The starting design is an antibody Fv set against a lipoprotein from Erythrobacteraceae, possibly a single domain of it. All structures and binding outcomes here come from computational prediction rather than measurement.

Target: MRIAILCAALVLTACGDTGEQARQPDVAEPSAPRAAERAATLEALGEADIRSARLEGELACTFRRENGQAPIFFGRGNVLDDAGAVAAVKYDGSVRRLAMEGRGGYDAMADGARFGGQGLTLTIDRAGDEPVAEEPQVAMESPIYPATLTFTGPGEARQSIDGLFECGP

Starting design: VH: EVQLAESGGGLVQPGGSLRLSCAASGFSFSSQTMHWVRQVTGNGLEWVSTIYRSGATRYSDSVKGRFTVSRENAKNALFLQINGLRAGDTAVYYCARSGDDDFFFFDLWGRGTLVTVSS VL: DIQMTQSPSSLSASLGDRVTITCRASQTFFSFLNWYQQKPGKAPKLLIYGASSLQIGVPSRFSGSGSGTDFTLTISSLQPEDFATYYCQQVTIFGLRTFGQGTRLEIK

Co-folded model of the target and the binder:
Amino acid sequence: MRIAILCAALVLTACGDTGEQARQPDVAEPSAPRAAERAATLEALGEADIRSARLEGELACTFRRENGQAPIFFGRGNVLDDAGAVAAVKYDGSVRRLAMEGRGGYDAMADGARFGGQGLTLTIDRAGDEPVAEEPQVAMESPIYPATLTFTGPGEARQSIDGLFECGP
Amino acid sequence: EVQLAESGGGLVQPGGSLRLSCAASGFSFSSQTMHWVRQVTGNGLEWVSTIYRSGATRYSDSVKGRFTVSRENAKNALFLQINGLRAGDTAVYYCARSGDDDFFFFDLWGRGTLVTVSS
Amino acid sequence: DIQMTQSPSSLSASLGDRVTITCRASQTFFSFLNWYQQKPGKAPKLLIYGASSLQIGVPSRFSGSGSGTDFTLTISSLQPEDFATYYCQQVTIFGLRTFGQGTRLEIK
């Protein structure tokens, strides 16, 4: 099944694709019929989405599905700060602000961290400490790590997205 | 009423020092990220330094180790101590605001103060 | 190093002309592109932020477009007060800020 999302860039169109879908033999696992149509997922963040989130912080991290694509996670935090980092994602058509669990600001976020807020929980886990040889997308010297983003929306099953985690400078 | 005003520029010999000031009025200074930007005669604009509302600082590589940005929130004032001045530091120095909510552009600038480094 | 190159470096035009100024980034970063206007002896003034958003108080004859490495500022019908120098600025989402070298717009 395919979702036609013509307004992901939000250049001029607001659109949604209709409802409709699916079942399997293991019926004890599926959610209610309306909820089982299609689980919402994280959407690309545009420049306006990021500005509207009004995140505070000295440095930033992004998560992308592929290098060169718009991020689906944008986080900010301070260096040498006790305050937790803050982040934004776009879910079900709206920008959601998340707070990092724990302390350590930017440095803790850059190692991979758990976030929560506005009905979402989200974790970023780096796949090891070896950066990949990809062109940086946010700064000249920012390392890029393969990573997994795991999140749970309101009333939704857990989702995992493999991608690239870039922090800097 | 909302404004920034720089002062402290002047003529200085190479290796000399100046302290630039920026007075802010008409907005909540303590909640804003503040910047110094310079304009070299015949060249464009160059970011110099940022001080966040937390007090953390960043500098361009060309001034790191020689310039120190600071703020006094009780006085609505931003400062730039500029040491070890070189001919290449001759410029009009602006203070600028980007704010904590929308730091991706400079929405308020002062009129600038001229620093001239003569050999 | 990130470089922002504006074209043309200078431009002569008549009142009522449509003017186009371009800005090219040396590398592609997910970033924000801003446009500033500066008149002699004055501070720069923000015109466009986020490539295409018009700052409050800026006339609708100004518009911005572009993405990736190539961006454009357009003045649809040049007015006397529009003769100035125009700068683009890239800001990465990590806060690195780079200005273009400027485009001087003069009366023909």
């Amino acid at each position: 099944m395919r979702i036609a999302i013509l307004c992901a860039a939000l250049v001029l169109t607001a659109c949604g694709d209709t409802g409709e879908q699916a079942r399997q033999p293991d019926v004890a696992e599926p959610s209610a019929p309306r909820a089982a149509e299609r689980a919402a997922t994280l959407e690309a963040l545009g420049e306006a989405d990021i500005r509207s989130a009004r995140l505070e912080g000295e440095l930033a991290c992004t998560f992308r599905r592929e290098n060169g694509q718009a991020p689906i996670f944008f986080g900010r935090g301070n260096v040498l700060d006790d305050a937790g980092a803050v982040a934004a994602v776009k879910y079900d058509g709206s920008v959601r602000r998340l707070a990092m669990e724990g302390r350590g600001g930017y440095d803790a976020m850059a190692d991979g961290a758990r976030f929560g807020g506005q009905g979402l929980t989200l974790t970023i886990d780096r796949a090891g400490d070896e950066p990949v040889a990809e062109e940086p997308q946010v700064a000249m010297e920012s390392p890029i790590y393969p990573a997994t983003l795991t999140f749970t929306g309101p009333g939704e099953a857990r989702q995992s997205i493999d991608g690239l985690f870039e922090c800097g400078p | 009423e909302v404004q920034l005003a720089e002062s402290g520029g002047g003529l200085v010999q190479p290796g000399g020092s100046l302290r630039l000031s920026c007075a802010a009025s008409g907005f909540s200074f303590s909640s804003q990220t503040m910047h110094w930007v310079r304009q070299v005669t015949g060249n464009g604009l160059e970011w110099v330094s940022t001080i966040y509302r937390s007090g953390a600082t960043r500098y361009s590589d060309s001034v790191k180790g020689r310039f120190t940005v600071s703020r006094e929130n009780a006085k609505n004032a931003l400062f730039l101590q500029i040491n070890g001045l070189r001919a290449g530091d001759t410029a009009v120095y602006y203070c600028a605001r980007s704010g904590d909510d929308d730091f991706f552009f400079f929405d308020l600038w002062g009129r600038g103060t001229l620093v001239t480094v003569s050999s | 190093d990130i470089q922002m190159t504006q074209s043309p470096s200078s431009l002569s035009a008549s009142l009522g002309d449509r003017v186009t100024i371009t800005c090219r980034a040396s590398q592609t970063f997910f970033s924000f592109l801003n446009w500033y206007q500066q008149k002699p002896g004055k501070a720069p003034k923000l015109l466009i932020y986020g490539a295409s958003s018009l700052q409050i108080g800026v006339p609708s004859r100004f518009s911005g477009s572009g993405s990736g490495t190539d961006f454009t500022l357009t003045i649809s019908s040049l007015q006397p007060e529009d003769f100035a120098t125009y700068y683009c600025q890239q800001v990465t989402i990590f806060g690195l800020r780079t200005f273009g070298q400027g485009t001087r717009l003069e009366i023909k």

Numbering is sequential along each chain. Binder residues are marked HC (heavy chain) or LC (light chain), and unmarked residues belong to the target.

The light chain makes mostly hydrophobic contacts. LC F29 lies along the P136–A139 loop, LC F30 and LC F32 meet the helix at E47, and LC I93 and LC F94 cover the strands around A60, T62 and C167. The heavy chain is more polar: HC S54 hydrogen-bonds to E58, and HC D101 forms a salt bridge with R54.

The mutant HC Y52L/R53Y/F104K with LC F94H is predicted to bind more loosely than the starting design. It has no reliable pose. Histidine is more polar than LC F94, which spreads over A60, C61, V138 and E166–P169, and the HC Y52 ring against E58 is also removed. Either may contribute.

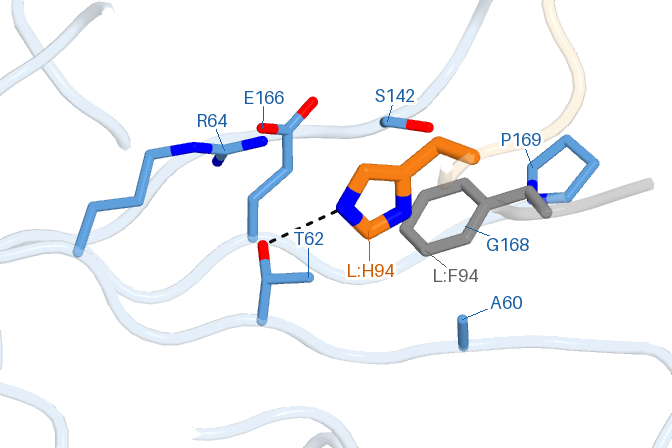
LC F94H near A60, T62, E166 and P169, with the old side chain gray, the new one orange and target residues blue. Throughout, dashed lines are the polar contacts of just the one model drawn; the text follows the consensus of the predictions, so the two can differ.

The complex bearing HC F103L/F104S and LC F29L/G50M is likely far looser. No pose is well defined. The substitutions strip aromatic rings from beside R76, I50 and the P136–A139 loop and add bulk near E47 and R51, but their effects cannot be separated.

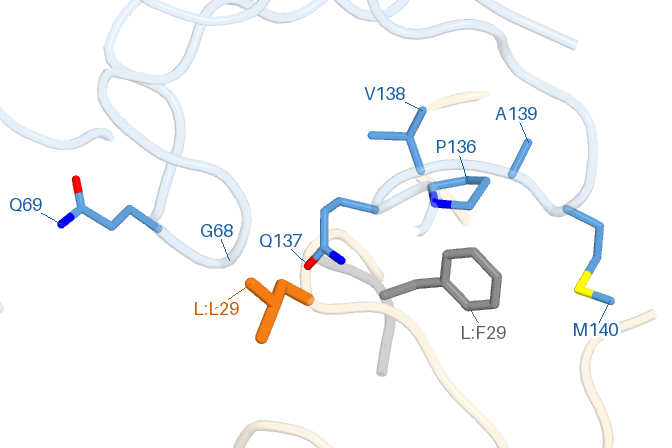
LC F29L beside target residues P136–M140.

Predicted affinity following HC Y52M and LC T28I/F32G/L96F is much lower. The placement is again uncertain. HC Y52 and LC F32 had rested on E58 and E47, whereas the other replaced residues made little or no contact, so the loss of those rings is a plausible cause.

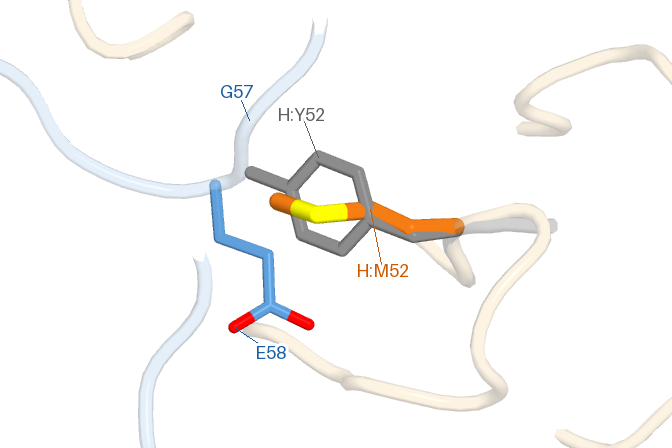
HC Y52M near G57 and E58.

With LC Y49W, the binder is predicted to hold the target about as well as the starting design, which remains the current lead. The framework tyrosine lies against R51, while tryptophan makes no lasting contact, suggesting that this contact contributes little.

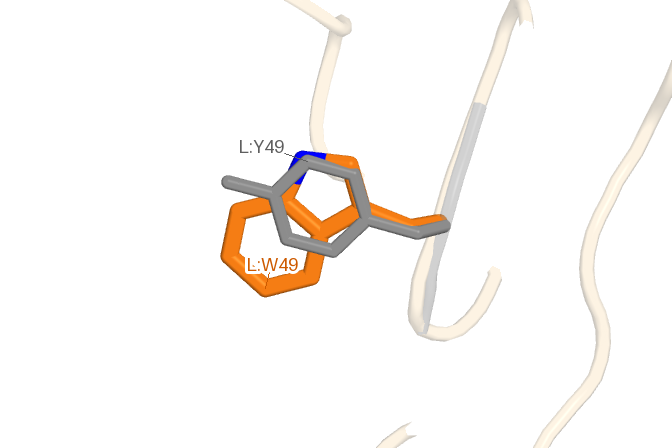
LC Y49W, with no target residue close enough to be drawn.

The complex with LC G50Q is likely looser. The CDR-L2 glycine only grazes E47 and R51. Glutamine hydrogen-bonds to R51, but the pose moves, separating LC F29 from V138 and LC I93 from T62. The new bond apparently fails to repay the disturbed packing.

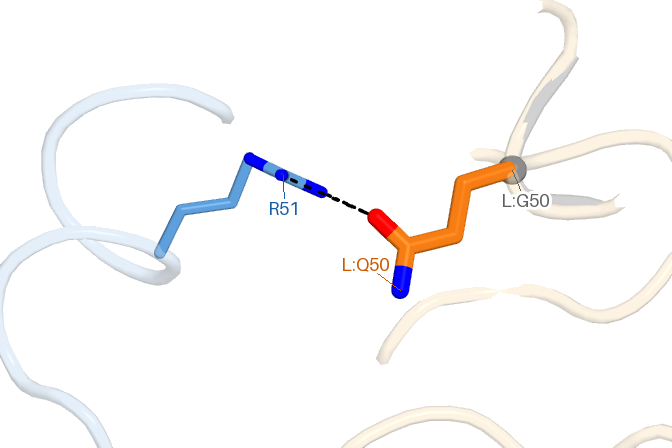
LC G50Q beside R51.

Computed affinity after HC F104R is much lower. No dependable pose emerges, although the CDR-H3 phenylalanine only brushes I50 and R76. A positive charge may be repelled by R76, and since the earlier lysine and serine mutants also fared poorly, the ring itself may support the interface.

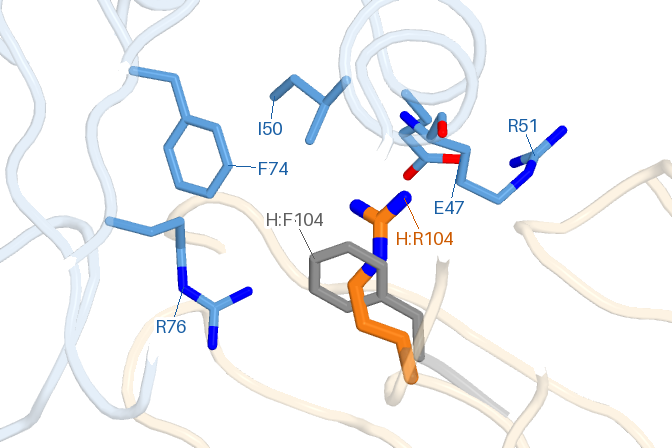
HC F104R among E47, I50, R51, F74 and R76.

HC D101G is predicted to loosen binding. Glycine relieves a like-charge approach to E56 but gives up the salt bridge to R54. The HC S54 bond to E58 and LC F30 packing on G46 and E47 also disappear, so the aspartate probably steadies this pose.

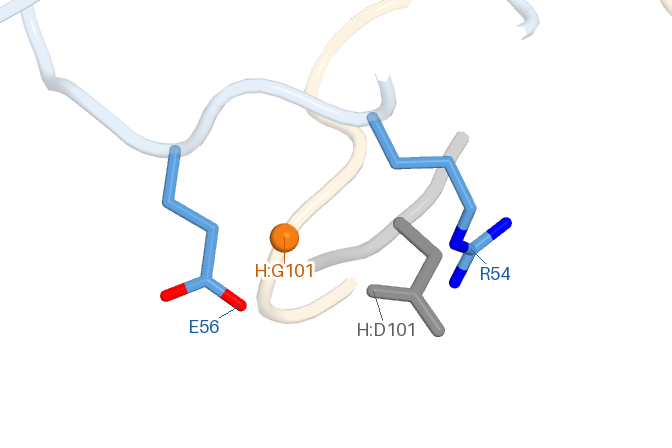
HC D101G near R54 and E56.

The complex carrying HC D102K and LC F29I/F32W is likely much looser. It lacks a credible pose. Lysine reverses a charge near R51 and R54, isoleucine removes the ring on the V138 loop, and tryptophan enlarges the residue against E47. Repulsion and poor fit are both possible.

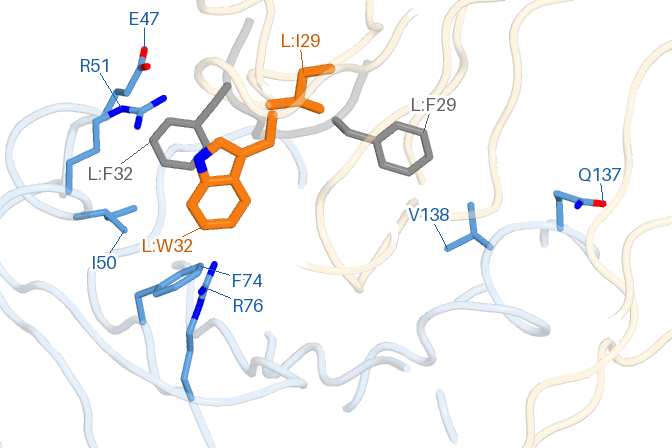
LC F29I/F32W with E47, I50, F74, Q137 and V138.

Modelled affinity following HC A56S/D102G/F104G and LC L96T falls sharply. The binder finds no settled position, though none of the replaced residues was in close contact. Two glycines may make CDR-H3 too flexible, while removing an acid near R51 and a ring near I50.

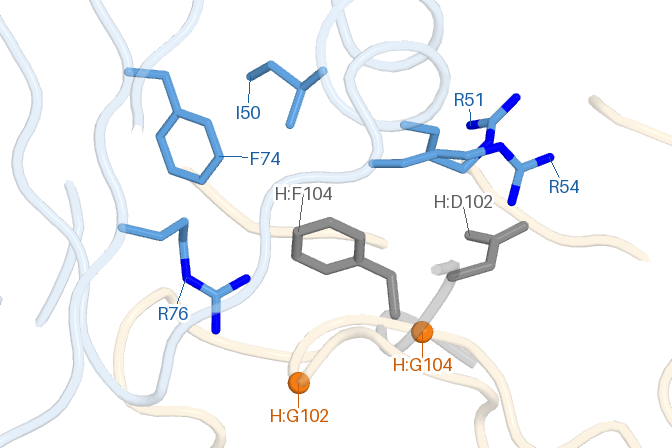
HC D102G/F104G near I50, R51, R54 and R76.

With LC I93L, the binder is predicted to bind more tightly, and this mutant becomes the current lead. In CDR-L3, isoleucine contacts T62, F74 and V138, whereas leucine contacts I50 and F74. Branching farther from the backbone may fit the hydrophobic surface between helix and strand better.

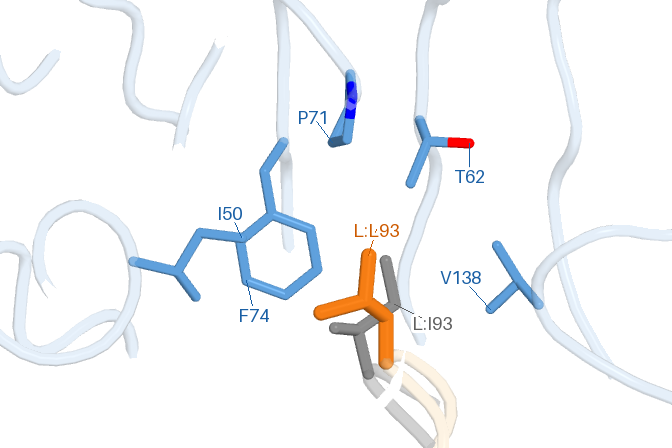
LC I93L among I50, T62, F74 and V138.

The complex bearing HC Y52S and LC F29W/L93Q is likely looser than with the current lead. In a shifted pose, serine hydrogen-bonds to E58, which the tyrosine now only skimmed. However, tryptophan leaves the V138 loop for G68, and glutamine keeps F74 but trades I50 for A60 and T62. Added polar bonds seem not to offset the displaced hydrophobic packing.

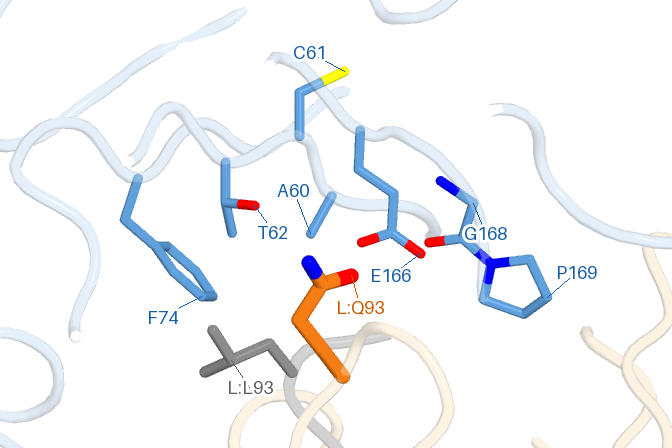
LC L93Q near A60, T62 and F74.

Predicted affinity after LC L96F is essentially unchanged, and the substitution is not retained. Neither side chain makes steady contact with the target, and new packing of HC R53 on E56 brings no evident benefit.

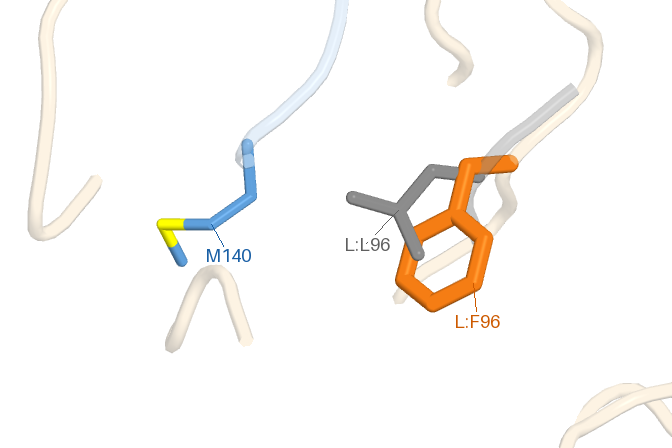
LC L96F near M140.

The mutant HC R58K/F103P with LC L33Y is predicted to bind more tightly and becomes the current lead. Lysine packs on P169, where the arginine had slipped to slight contact with E58 and L59. Proline meets R76, which the phenylalanine no longer engaged, while LC Y33 makes no steady contact. HC D102 gains a salt bridge to R51, although some light-chain packing on Q137–A139 is lost. Proline may shape CDR-H3 favorably, but no substitution is isolated.

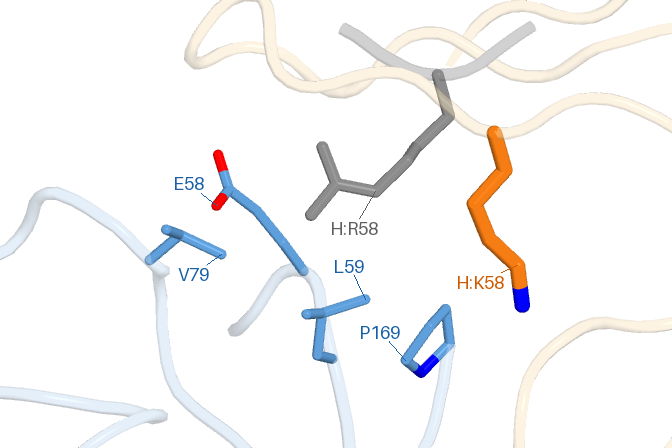
HC R58K near E58, L59, V79 and P169.

The complex with HC F105K is likely far looser. The phenylalanine lightly touches R51, and lysine makes no stable contact. Packing is also lost between HC D101 and R54, HC F104 and I50, and LC F94 and C61. The ring may brace CDR-H3, and a positive charge near R51 is probably unfavorable.

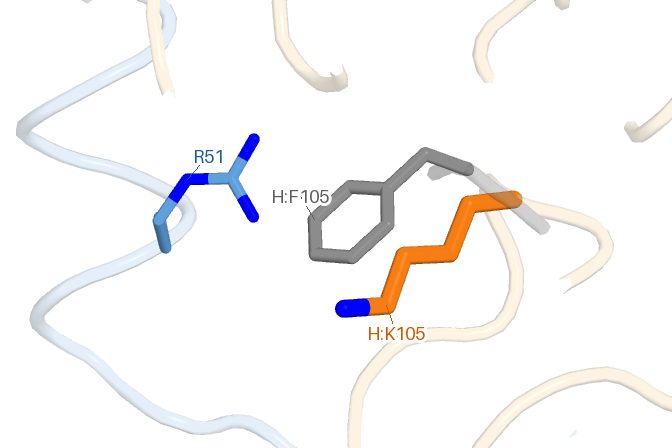
HC F105K near R51.

Computed affinity following HC A56I/S98E/D100P and LC L96P is higher, and this mutant is carried forward. Alanine scarcely reached E58, whereas isoleucine packs on V79 and P169; HC Y52 also gains P169, and LC F30 bonds to the G68 backbone. HC E98 and both prolines lack steady contacts, and the HC D100 backbone bond to R76 and LC L96 packing on E141 are lost. Better coverage of P169 and stiffer loops are possible explanations.

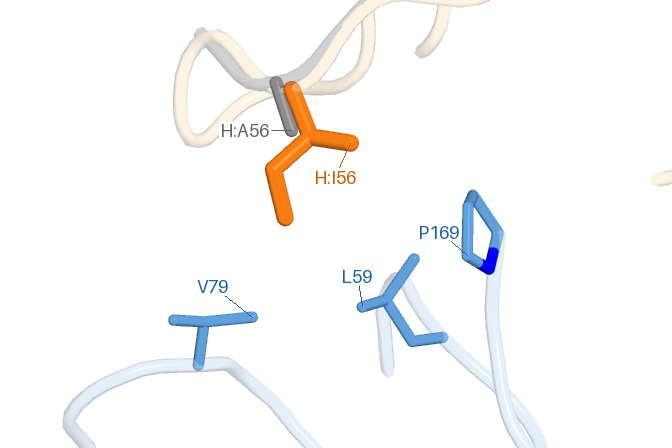
HC A56I near L59, V79 and P169.

With LC A51T, the binder is predicted to perform like the current lead, which stays in place. Threonine turns a marginal contact with E47 into a hydrogen bond, perhaps gaining no more than it costs to displace water from the carboxylate.

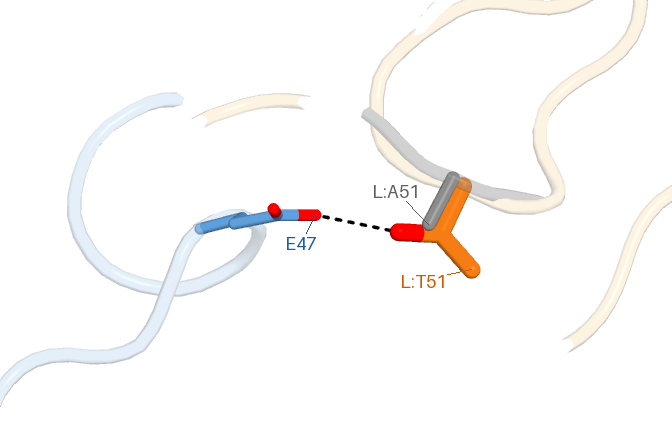
LC A51T beside E47.

The complex bearing HC Q32Y/R53K and LC A51T/T92V is likely tighter, and all four substitutions are kept. HC K53 preserves packing on E58 and adds a hydrogen bond to N78, LC V92 reaches V138 where threonine did not, and HC Y32 makes no steady contact. The pose shifts away from G68 and Q69, with LC T51 and the LC Y33 backbone bonding to E47 and LC F32 meeting F74. Since LC A51T alone was neutral, the gain presumably requires at least one of the others.

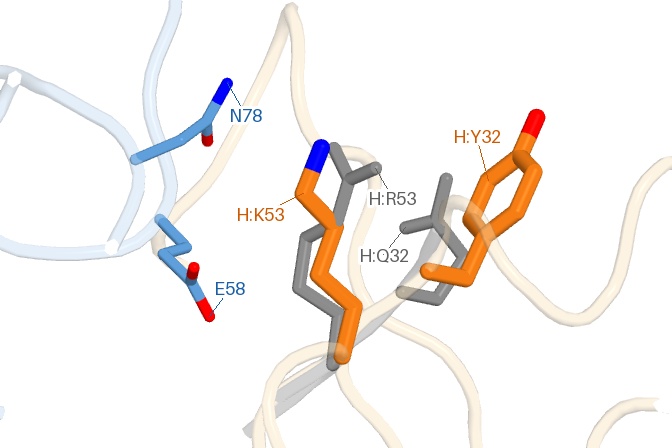
HC Q32Y/R53K with E58 and N78.

This mutant is the best design overall, with a confidently modelled interface and far better predicted binding than the start. It carries HC Q32Y/R53K/A56I/R58K/S98E/D100P/F103P and LC L33Y/A51T/T92V/I93L/L96P.

Final design: VH: EVQLAESGGGLVQPGGSLRLSCAASGFSFSSYTMHWVRQVTGNGLEWVSTIYKSGITKYSDSVKGRFTVSRENAKNALFLQINGLRAGDTAVYYCAREGPDDPFFFDLWGRGTLVTVSS VL: DIQMTQSPSSLSASLGDRVTITCRASQTFFSFYNWYQQKPGKAPKLLIYGTSSLQIGVPSRFSGSGSGTDFTLTISSLQPEDFATYYCQQVVLFGPRTFGQGTRLEIK

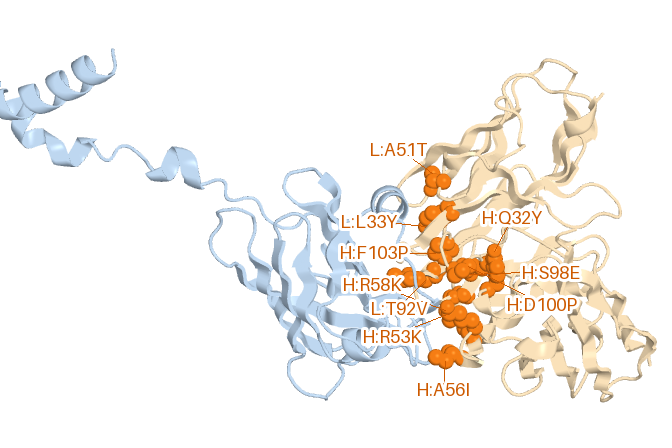
The final complex, with the target pale blue, the binder pale orange and side chains that differ from the start as orange spheres.

The predictions favor a hydrophobic light-chain face: LC F29 and LC V92 at V138, LC F30 and LC F32 along the E47–I50 helix, LC L93 on F74, and LC F94 across A60–T62 and E166–G168. Of the retained substitutions, only LC I93L improves predicted binding when tested alone. In CDR-H2, the favored design covers P169 with HC Y52, HC I56 and HC K58, and offers hydrogen-bond donors to E58 and N78 through HC S54 and HC K53. Facing the basic R51 and R76, it presents the acid HC D102, the compact HC P103 and the aromatic HC F105, while HC F104 rests on F74.

The predictions disfavor positive charge at HC 104 or HC 105, glycine in place of the CDR-H3 aspartates, and bulk at LC 50. Mutants that replace LC F29, LC F32 or LC F94 also fare poorly, though always alongside other substitutions. An extra hydrogen bond alone brings no predicted gain, and should not come at the expense of hydrophobic packing.